# Designing a minibinder against the ModC Mop domain

An arginine projecting from a short helix marks this site on the Mop domain of ModC, the molybdenum import ATP-binding protein of Rhodospirillum rubrum. Nearby lie a hydrophobic patch and an exposed β-strand edge, and a 92-residue minibinder spans them all.

Target sequence: MVSVQNILAATILAIGEPEDGRLSVDLDAGPPGGPPCRLWASITARARHDLGLVPGLRVHALIKAMSLLRDE

Starting binder: RLSEEEIIRKVLERFKENGIDVELFENMEVDLREGIFHFFLPDEEEGRHNVAIDFDKGAMDFNVLVSSDKMSEKAKEILMKAVNIIMEVISQ

Here is the predicted structure of the unmutated complex.
Amino acid sequence: MVSVQNILAATILAIGEPEDGRLSVDLDAGPPGGPPCRLWASITARARHDLGLVPGLRVHALIKAMSLLRDE
Amino acid sequence: RLSEEEIIRKVLERFKENGIDVELFENMEVDLREGIFHFFLPDEEEGRHNVAIDFDKGAMDFNVLVSSDKMSEKAKEILMKAVNIIMEVISQ
Repeated sequence: MVSVQNILAATILAIGEPEDGRLSVDLDAGPPGGPPCRLWASITARARHDLGLVPGLRVHALIKAMSLLRDE
Repeated sequence: RLSEEEIIRKVLERFKENGIDVELFENMEVDLREGIFHFFLPDEEEGRHNVAIDFDKGAMDFNVLVSSDKMSEKAKEILMKAVNIIMEVISQ
């Protein structure tokens, strides 16, 4: 089961202004009450709208590149 | 070069081959110009989840976001299978 642990629960910390149809999303995927784990994603304004993303929202995120590294 | 319609067809075909019940998926769509693949993921425990795969930066650097606080373990397994299949099809 290589993949399930790569789906991270996260809180949206901030969403940047759209520029050329895209925006940044700052995330904290750290455990509640533990050290923060800051991540950034670039998404389209359409994805933000379709998913209803706002600061404070709890989401799940999949980070493809991080799955190979596994906090070792 | 696959069209958007061909991508959807191949994805659904691959879902069937991997035991994913395609009848439960809704609103599956891809926009190759914007680099977005969008669908609702079924979850018997928590209700369906709104999923976006953003591959605008390339198939090697994609992001998946799900606008849900809770997901069942089964839904997480299905999501991983679905994402892997989708990105394989898009990368061809």

That arginine, target R46, forms salt bridges with binder E29 and D31. The binder's fourth strand pairs its backbone with target L62 and H60 through V64 and V66, while its second helix rests on target I7. All structures and binding changes here are computed, not measured: a model predicts each interface and rates it. Each mutant is built on and compared with the reference, the best design so far.

## K76F

K76F ranks far worse than the starting design. The lysine, on the binder's second helix, lies against target I7, but with phenylalanine the model cannot place the binder reliably. That contact alone does not explain so large a drop.

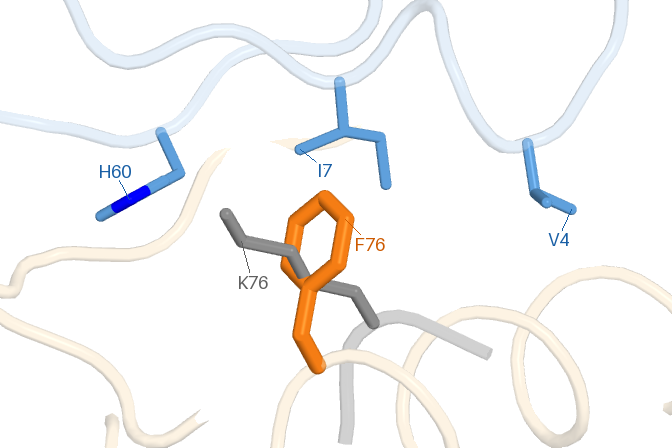
K76F near target V4, I7 and H60, with the old side chain in gray, the new one in orange and target residues in blue. These views use one predicted model apiece and draw its polar contacts as dashes; some don't hold up in repeat predictions, and the text doesn't count them.

## M80L

M80L leaves the ranking about the same and is not kept. On the same helix, methionine touches target I7 and L62, whereas leucine touches V4 and I7. One hydrophobic contact seems to substitute for another.

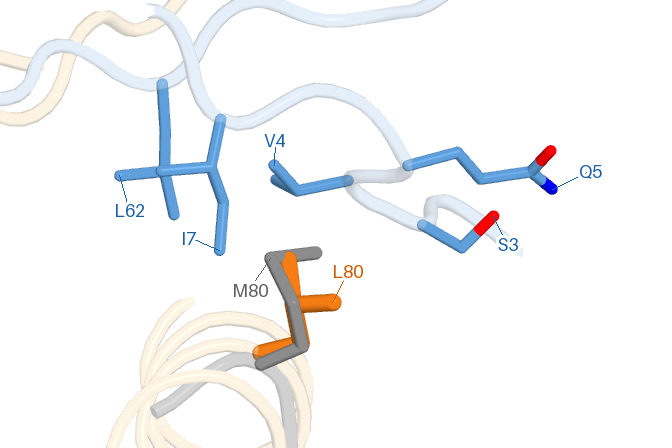
M80L with target V4, I7 and L62.

## D56W and M71Q

Together, D56W and M71Q rank far worse. In the reference, binder D56 on the third strand pairs with target R22, and binder loop residue M71 leans on target H60. The mutant has no trustworthy predicted complex, and either mutation could be responsible.

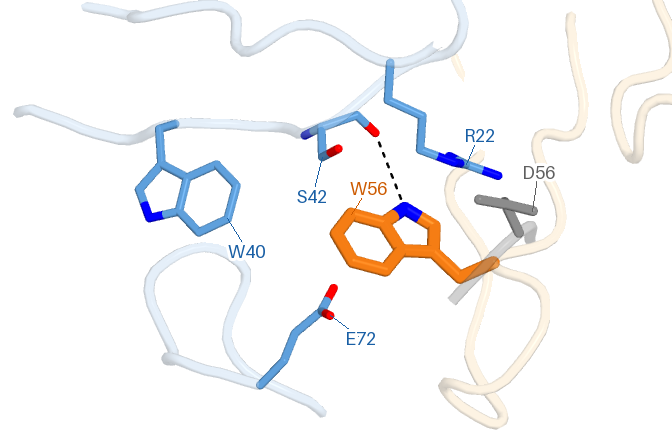
D56W near target R22, W40 and S42.

## N63K

The N63K mutant ranks about level with the reference, which stays. Like the asparagine on the fourth strand, lysine hydrogen-bonds to the backbone of target S42. It adds packing against target S42 and A65 but brings positive charge near target R22, effects that may cancel.

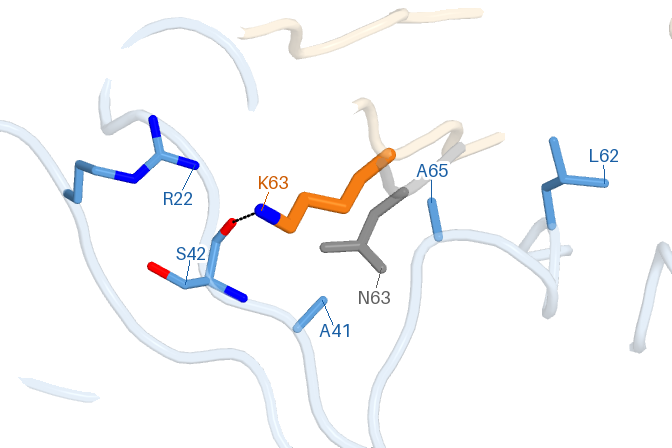
N63K beside target R22, S42 and A65.

## S67M

S67M ranks worse. The serine, in the loop after the fourth strand, touches target L51, and methionine reaches target L57 as well. Elsewhere, binder D56 loses its salt bridge to target R22. More hydrophobic contact does not by itself improve a design.

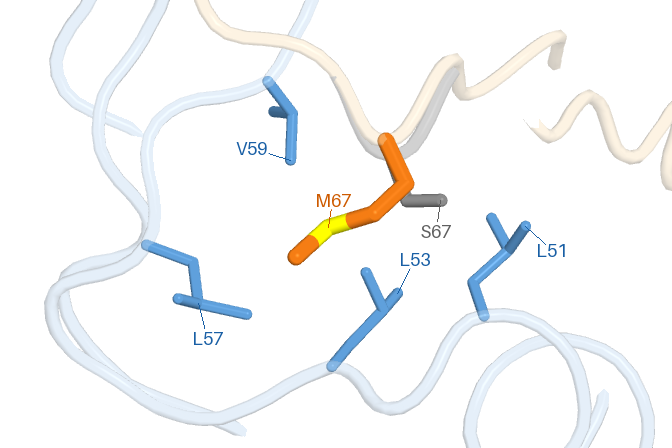
S67M among target L51, L53, L57 and V59.

## S67Y

S67Y also ranks worse. Tyrosine likewise extends the contact from target L51 to L57, while binder D31 loses its salt bridge to target R46 and binder D54 its backbone hydrogen bond at target T44. Bulk in this loop may unsettle polar contacts farther away.

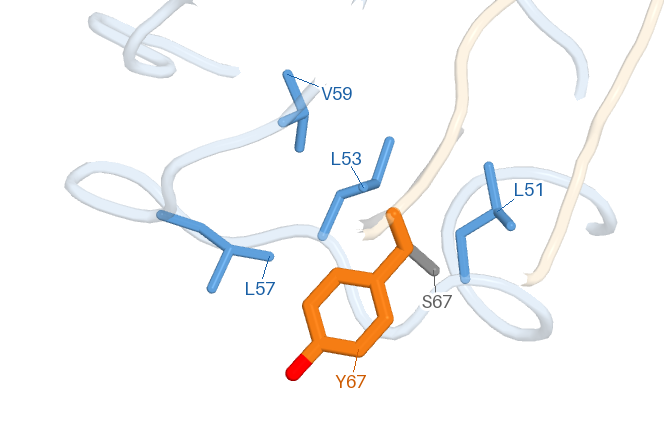
S67Y among target L51, L53, L57 and V59.

## E34Y, L65F, D69Y and M80Q

Combining E34Y, L65F, D69Y and M80Q gives a mutant that ranks worse. Binder Y34 lies on target R46, which the glutamate only grazed, and binder F65 adds target A41 and L53 to the leucine's I43 and A61. Binder Y69 gives up a salt bridge to target R58, and binder Q80 trades hydrophobic packing for a hydrogen bond to target Q5. The cost cannot be assigned to any one mutation.

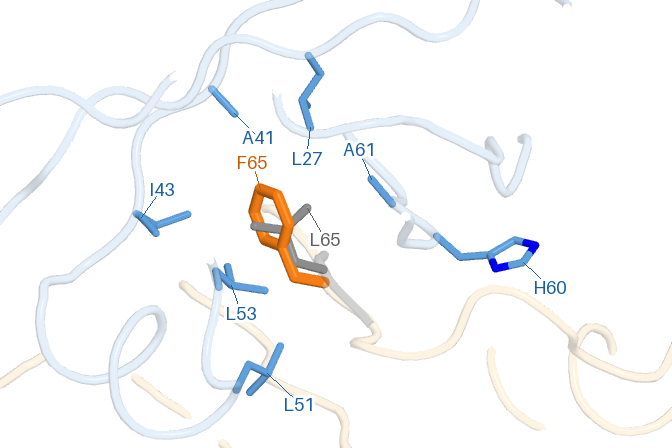
L65F with target A41, I43, L53 and A61.

## E29W, E34W, D54Y and K76F

With E29W, E34W, D54Y and K76F, the design ranks far worse. Aromatic rings replace acids that pair with target R46 and R22, and no dependable binding position emerges. K76F does comparable harm alone, so little can be inferred about the others.

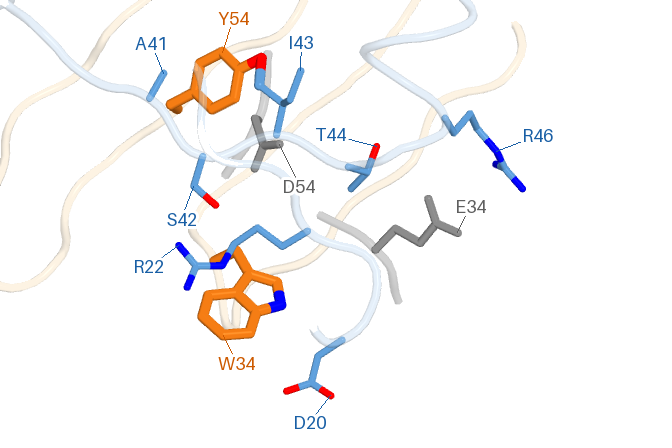
D54Y and E34W near target R22, I43, T44 and R46.

## D31W, D56Y, V64W and D69W

The mutant carrying D31W, D56Y, V64W and D69W ranks far worse. It removes the acidic partners of target R46, R22 and R58 at these positions and enlarges the valine facing target L62. Lost charge pairing and crowding are both plausible causes, but the predicted complex is too uncertain to tell.

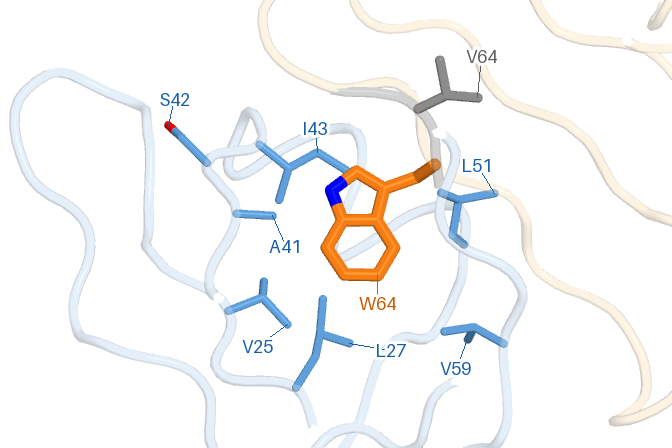
V64W near target V25, L27, I43 and L51.

## D54W and V64I

D54W with V64I ranks worse. Isoleucine preserves the valine's backbone pairing and packing with target L62. On the third strand, tryptophan covers target I43, T44 and A47 and bonds to the S42 backbone, but lacks the aspartate's polar links to R22 and T44. That makes D54W the likelier cause, though it is not tested alone.

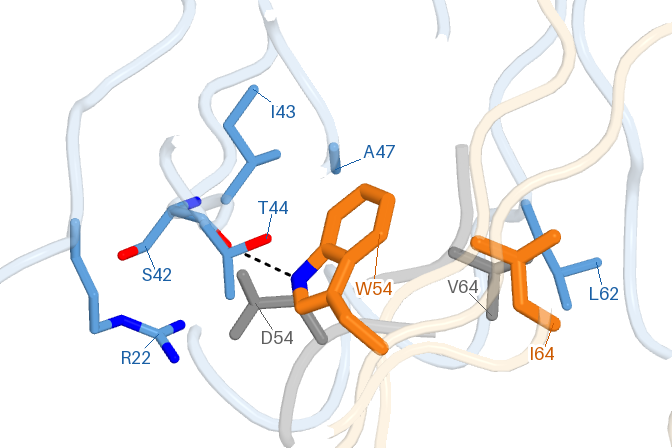
D54W and V64I with target R22, I43, T44 and L62.

## D56Y and L79R

Pairing D56Y with L79R makes the design rank far worse. Tyrosine replaces an acid beside target R22, and arginine puts charge where leucine meets the hydrophobic target I7. Either could be a mismatch, and the model offers no reliable arrangement to inspect.

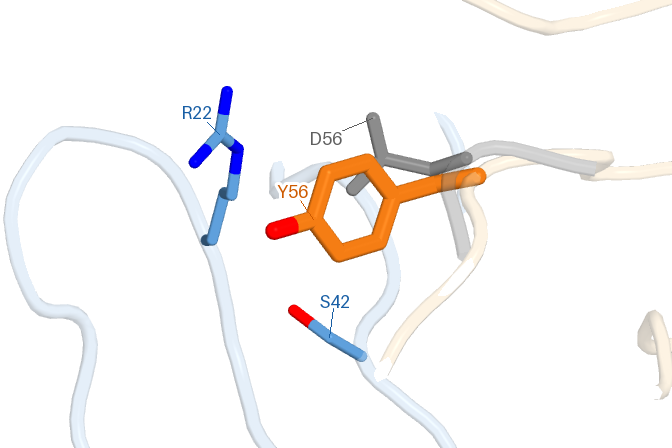
D56Y near target R22 and S42, with the old binder laid onto the new pose.

## S68N

S68N makes little difference to the ranking and is not carried forward. Both residues hydrogen-bond to target H60 through the binder's loop backbone, which probably explains the tolerance. Binder D56 again loses its salt bridge to target R22, here without evident cost.

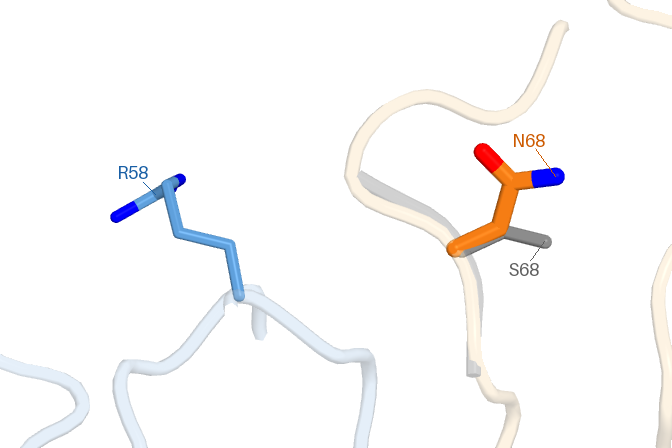
S68N beside target R58.

## V64F and V66T

V64F and V66T together rank worse. The binder shifts, and these positions lose their backbone pairing with target L62 and H60. Phenylalanine instead settles among hydrophobic target residues including L27, I43 and L51, while threonine bonds to the target L51 backbone. The new packing apparently does not make up for the original strand pairing.

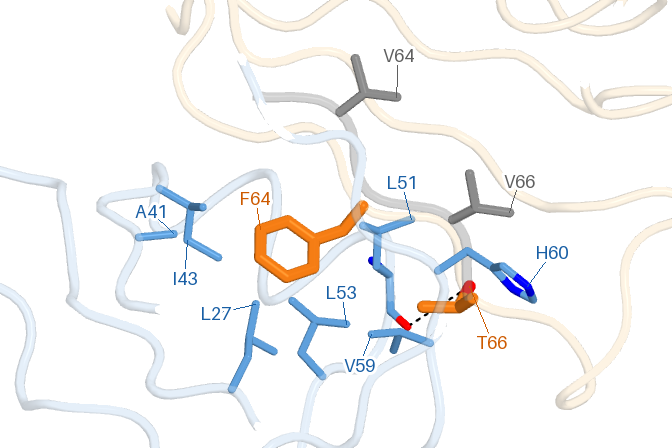
V64F and V66T with target L27, I43, L51 and H60, with the old binder superimposed on the new pose.

## D54E, V64W, V66T and S67H

The combination of D54E, V64W, V66T and S67H ranks worse. Again the binder shifts and the original pairing goes, with tryptophan against target L27, I43 and L51 and threonine bonded to the L51 backbone. Binder E54 still bonds to target T44 but lacks the salt bridge to R22, and binder H67 leaves target L51 to skim R58 and V59. Disrupted strand pairing is again a plausible cause.

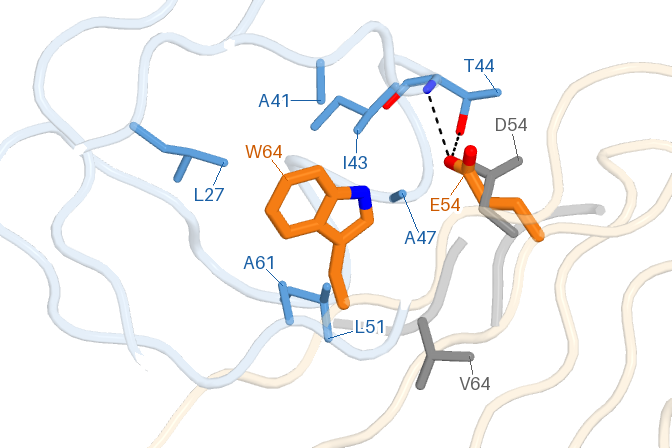
V64W and D54E with target L27, I43, T44 and L51, with the old binder overlaid on the new pose.

## D69Y

On its own, D69Y ranks better and becomes the reference. The loop aspartate's salt bridge to target R58 gives way to a hydrogen bond, and packing continues; a flat ring may suit the arginine side chain. Elsewhere, the backbones of binder E34 and F55 gain hydrogen bonds to target R22, which may contribute. Its earlier companions, E34Y, L65F and M80Q, evidently mask this benefit.

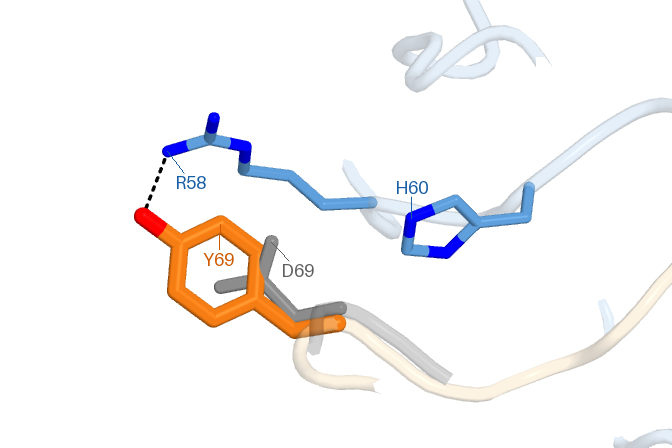
D69Y beside target R58 and H60.

## L12K, E34D, M60K and S67N

Adding L12K, E34D, M60K and S67N yields a mutant that ranks worse than the new reference. Binder position 12 has no stable target contact, and position 60 keeps its backbone bond to target K64. Binder D34 gains a salt bridge to target R46 but loses the backbone bond to R22, while binder N67 bonds to the target L51 backbone. Binder D54 also loses its hydrogen bonding with target T44, a possible cost that cannot be traced to one mutation.

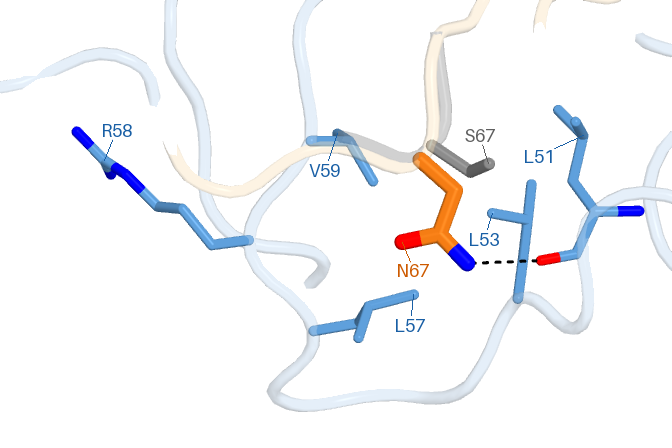
S67N near target L51, L53 and L57.

## I8L, N63T, S67N and Y69D

The mutant with I8L, N63T, S67N and Y69D ranks slightly better and takes over as the reference. Binder N67 adds a hydrogen bond to the target L51 backbone, and the return to D69 restores the salt bridge with target R58. Binder T63 only brushes the target, losing the asparagine's bond to target S42, and position 8 on the first helix makes no lasting contact. No single mutation can be credited.

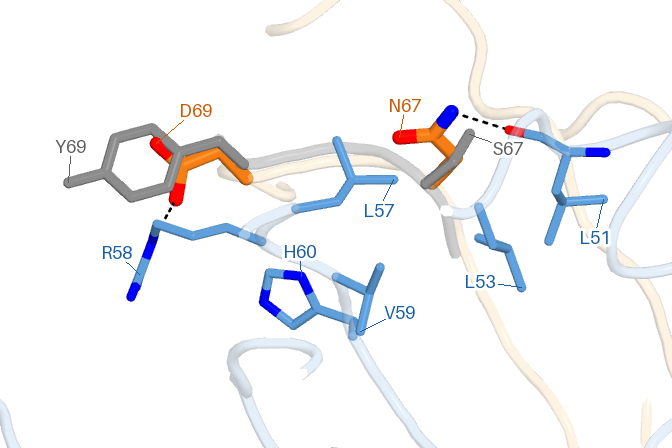
S67N and Y69D with target L51, R58 and H60.

## G58E and F62Y

G58E with F62Y ranks slightly better, and both are kept. Binder loop position 58 has no consistent target contact either way. On the fourth strand, tyrosine retains the phenylalanine's packing on target L62 and adds packing and backbone pairing with target K64. Longer strand pairing could explain the gain, although G58E may contribute indirectly.

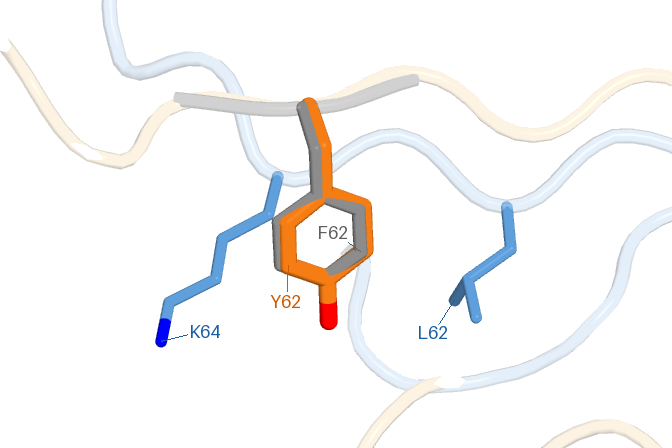
F62Y against target L62 and K64.

## The resulting design

This last mutant is the best overall: RLSEEEILRKVLERFKENGIDVELFENMEVDLREGIFHFFLPDEEEGRHNVAIDFDKEAMDYTVLVNSDKMSEKAKEILMKAVNIIMEVISQ

It carries I8L, G58E, F62Y, N63T and S67N, with position 69 back at aspartate. It ranks far better than the start, and its predicted interface is moderately confident.

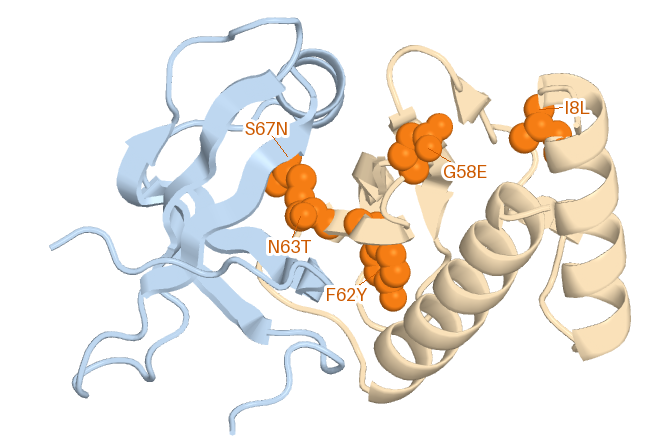
The whole final complex, with the target in pale blue, the binder in pale orange and side chains that differ from the start as orange spheres.

## What this target wants from a binder

The predictions favor a strand paired with target K64, L62 and H60, supplied by an aromatic residue at binder position 62 and compact, β-branched valines at 64 and 66. Around it, aliphatic binder residues I36, A52 and L65 cover target A47, L51, I43 and A61, while binder K76, L79 and M80 rest on target I7. Leucine serves about equally at 80.

The favored polar contacts come from acids at binder 29, 31 and 34 facing target R46, an aspartate at 54 bonded to target T44, and binder backbone meeting target R22. At binder 69, tyrosine beats aspartate against target R58 in the direct comparison, although the best design has aspartate. Binder 67 suits a small polar residue, serine or asparagine, beside target L51.

The predictions disfavor phenylalanine at binder 76 and methionine or tyrosine at 67. Aromatics at binder 54, 56 or 64 also appear only in mutants that rank worse, though always alongside other mutations. Extra packing looks a poor trade when it displaces the paired strand.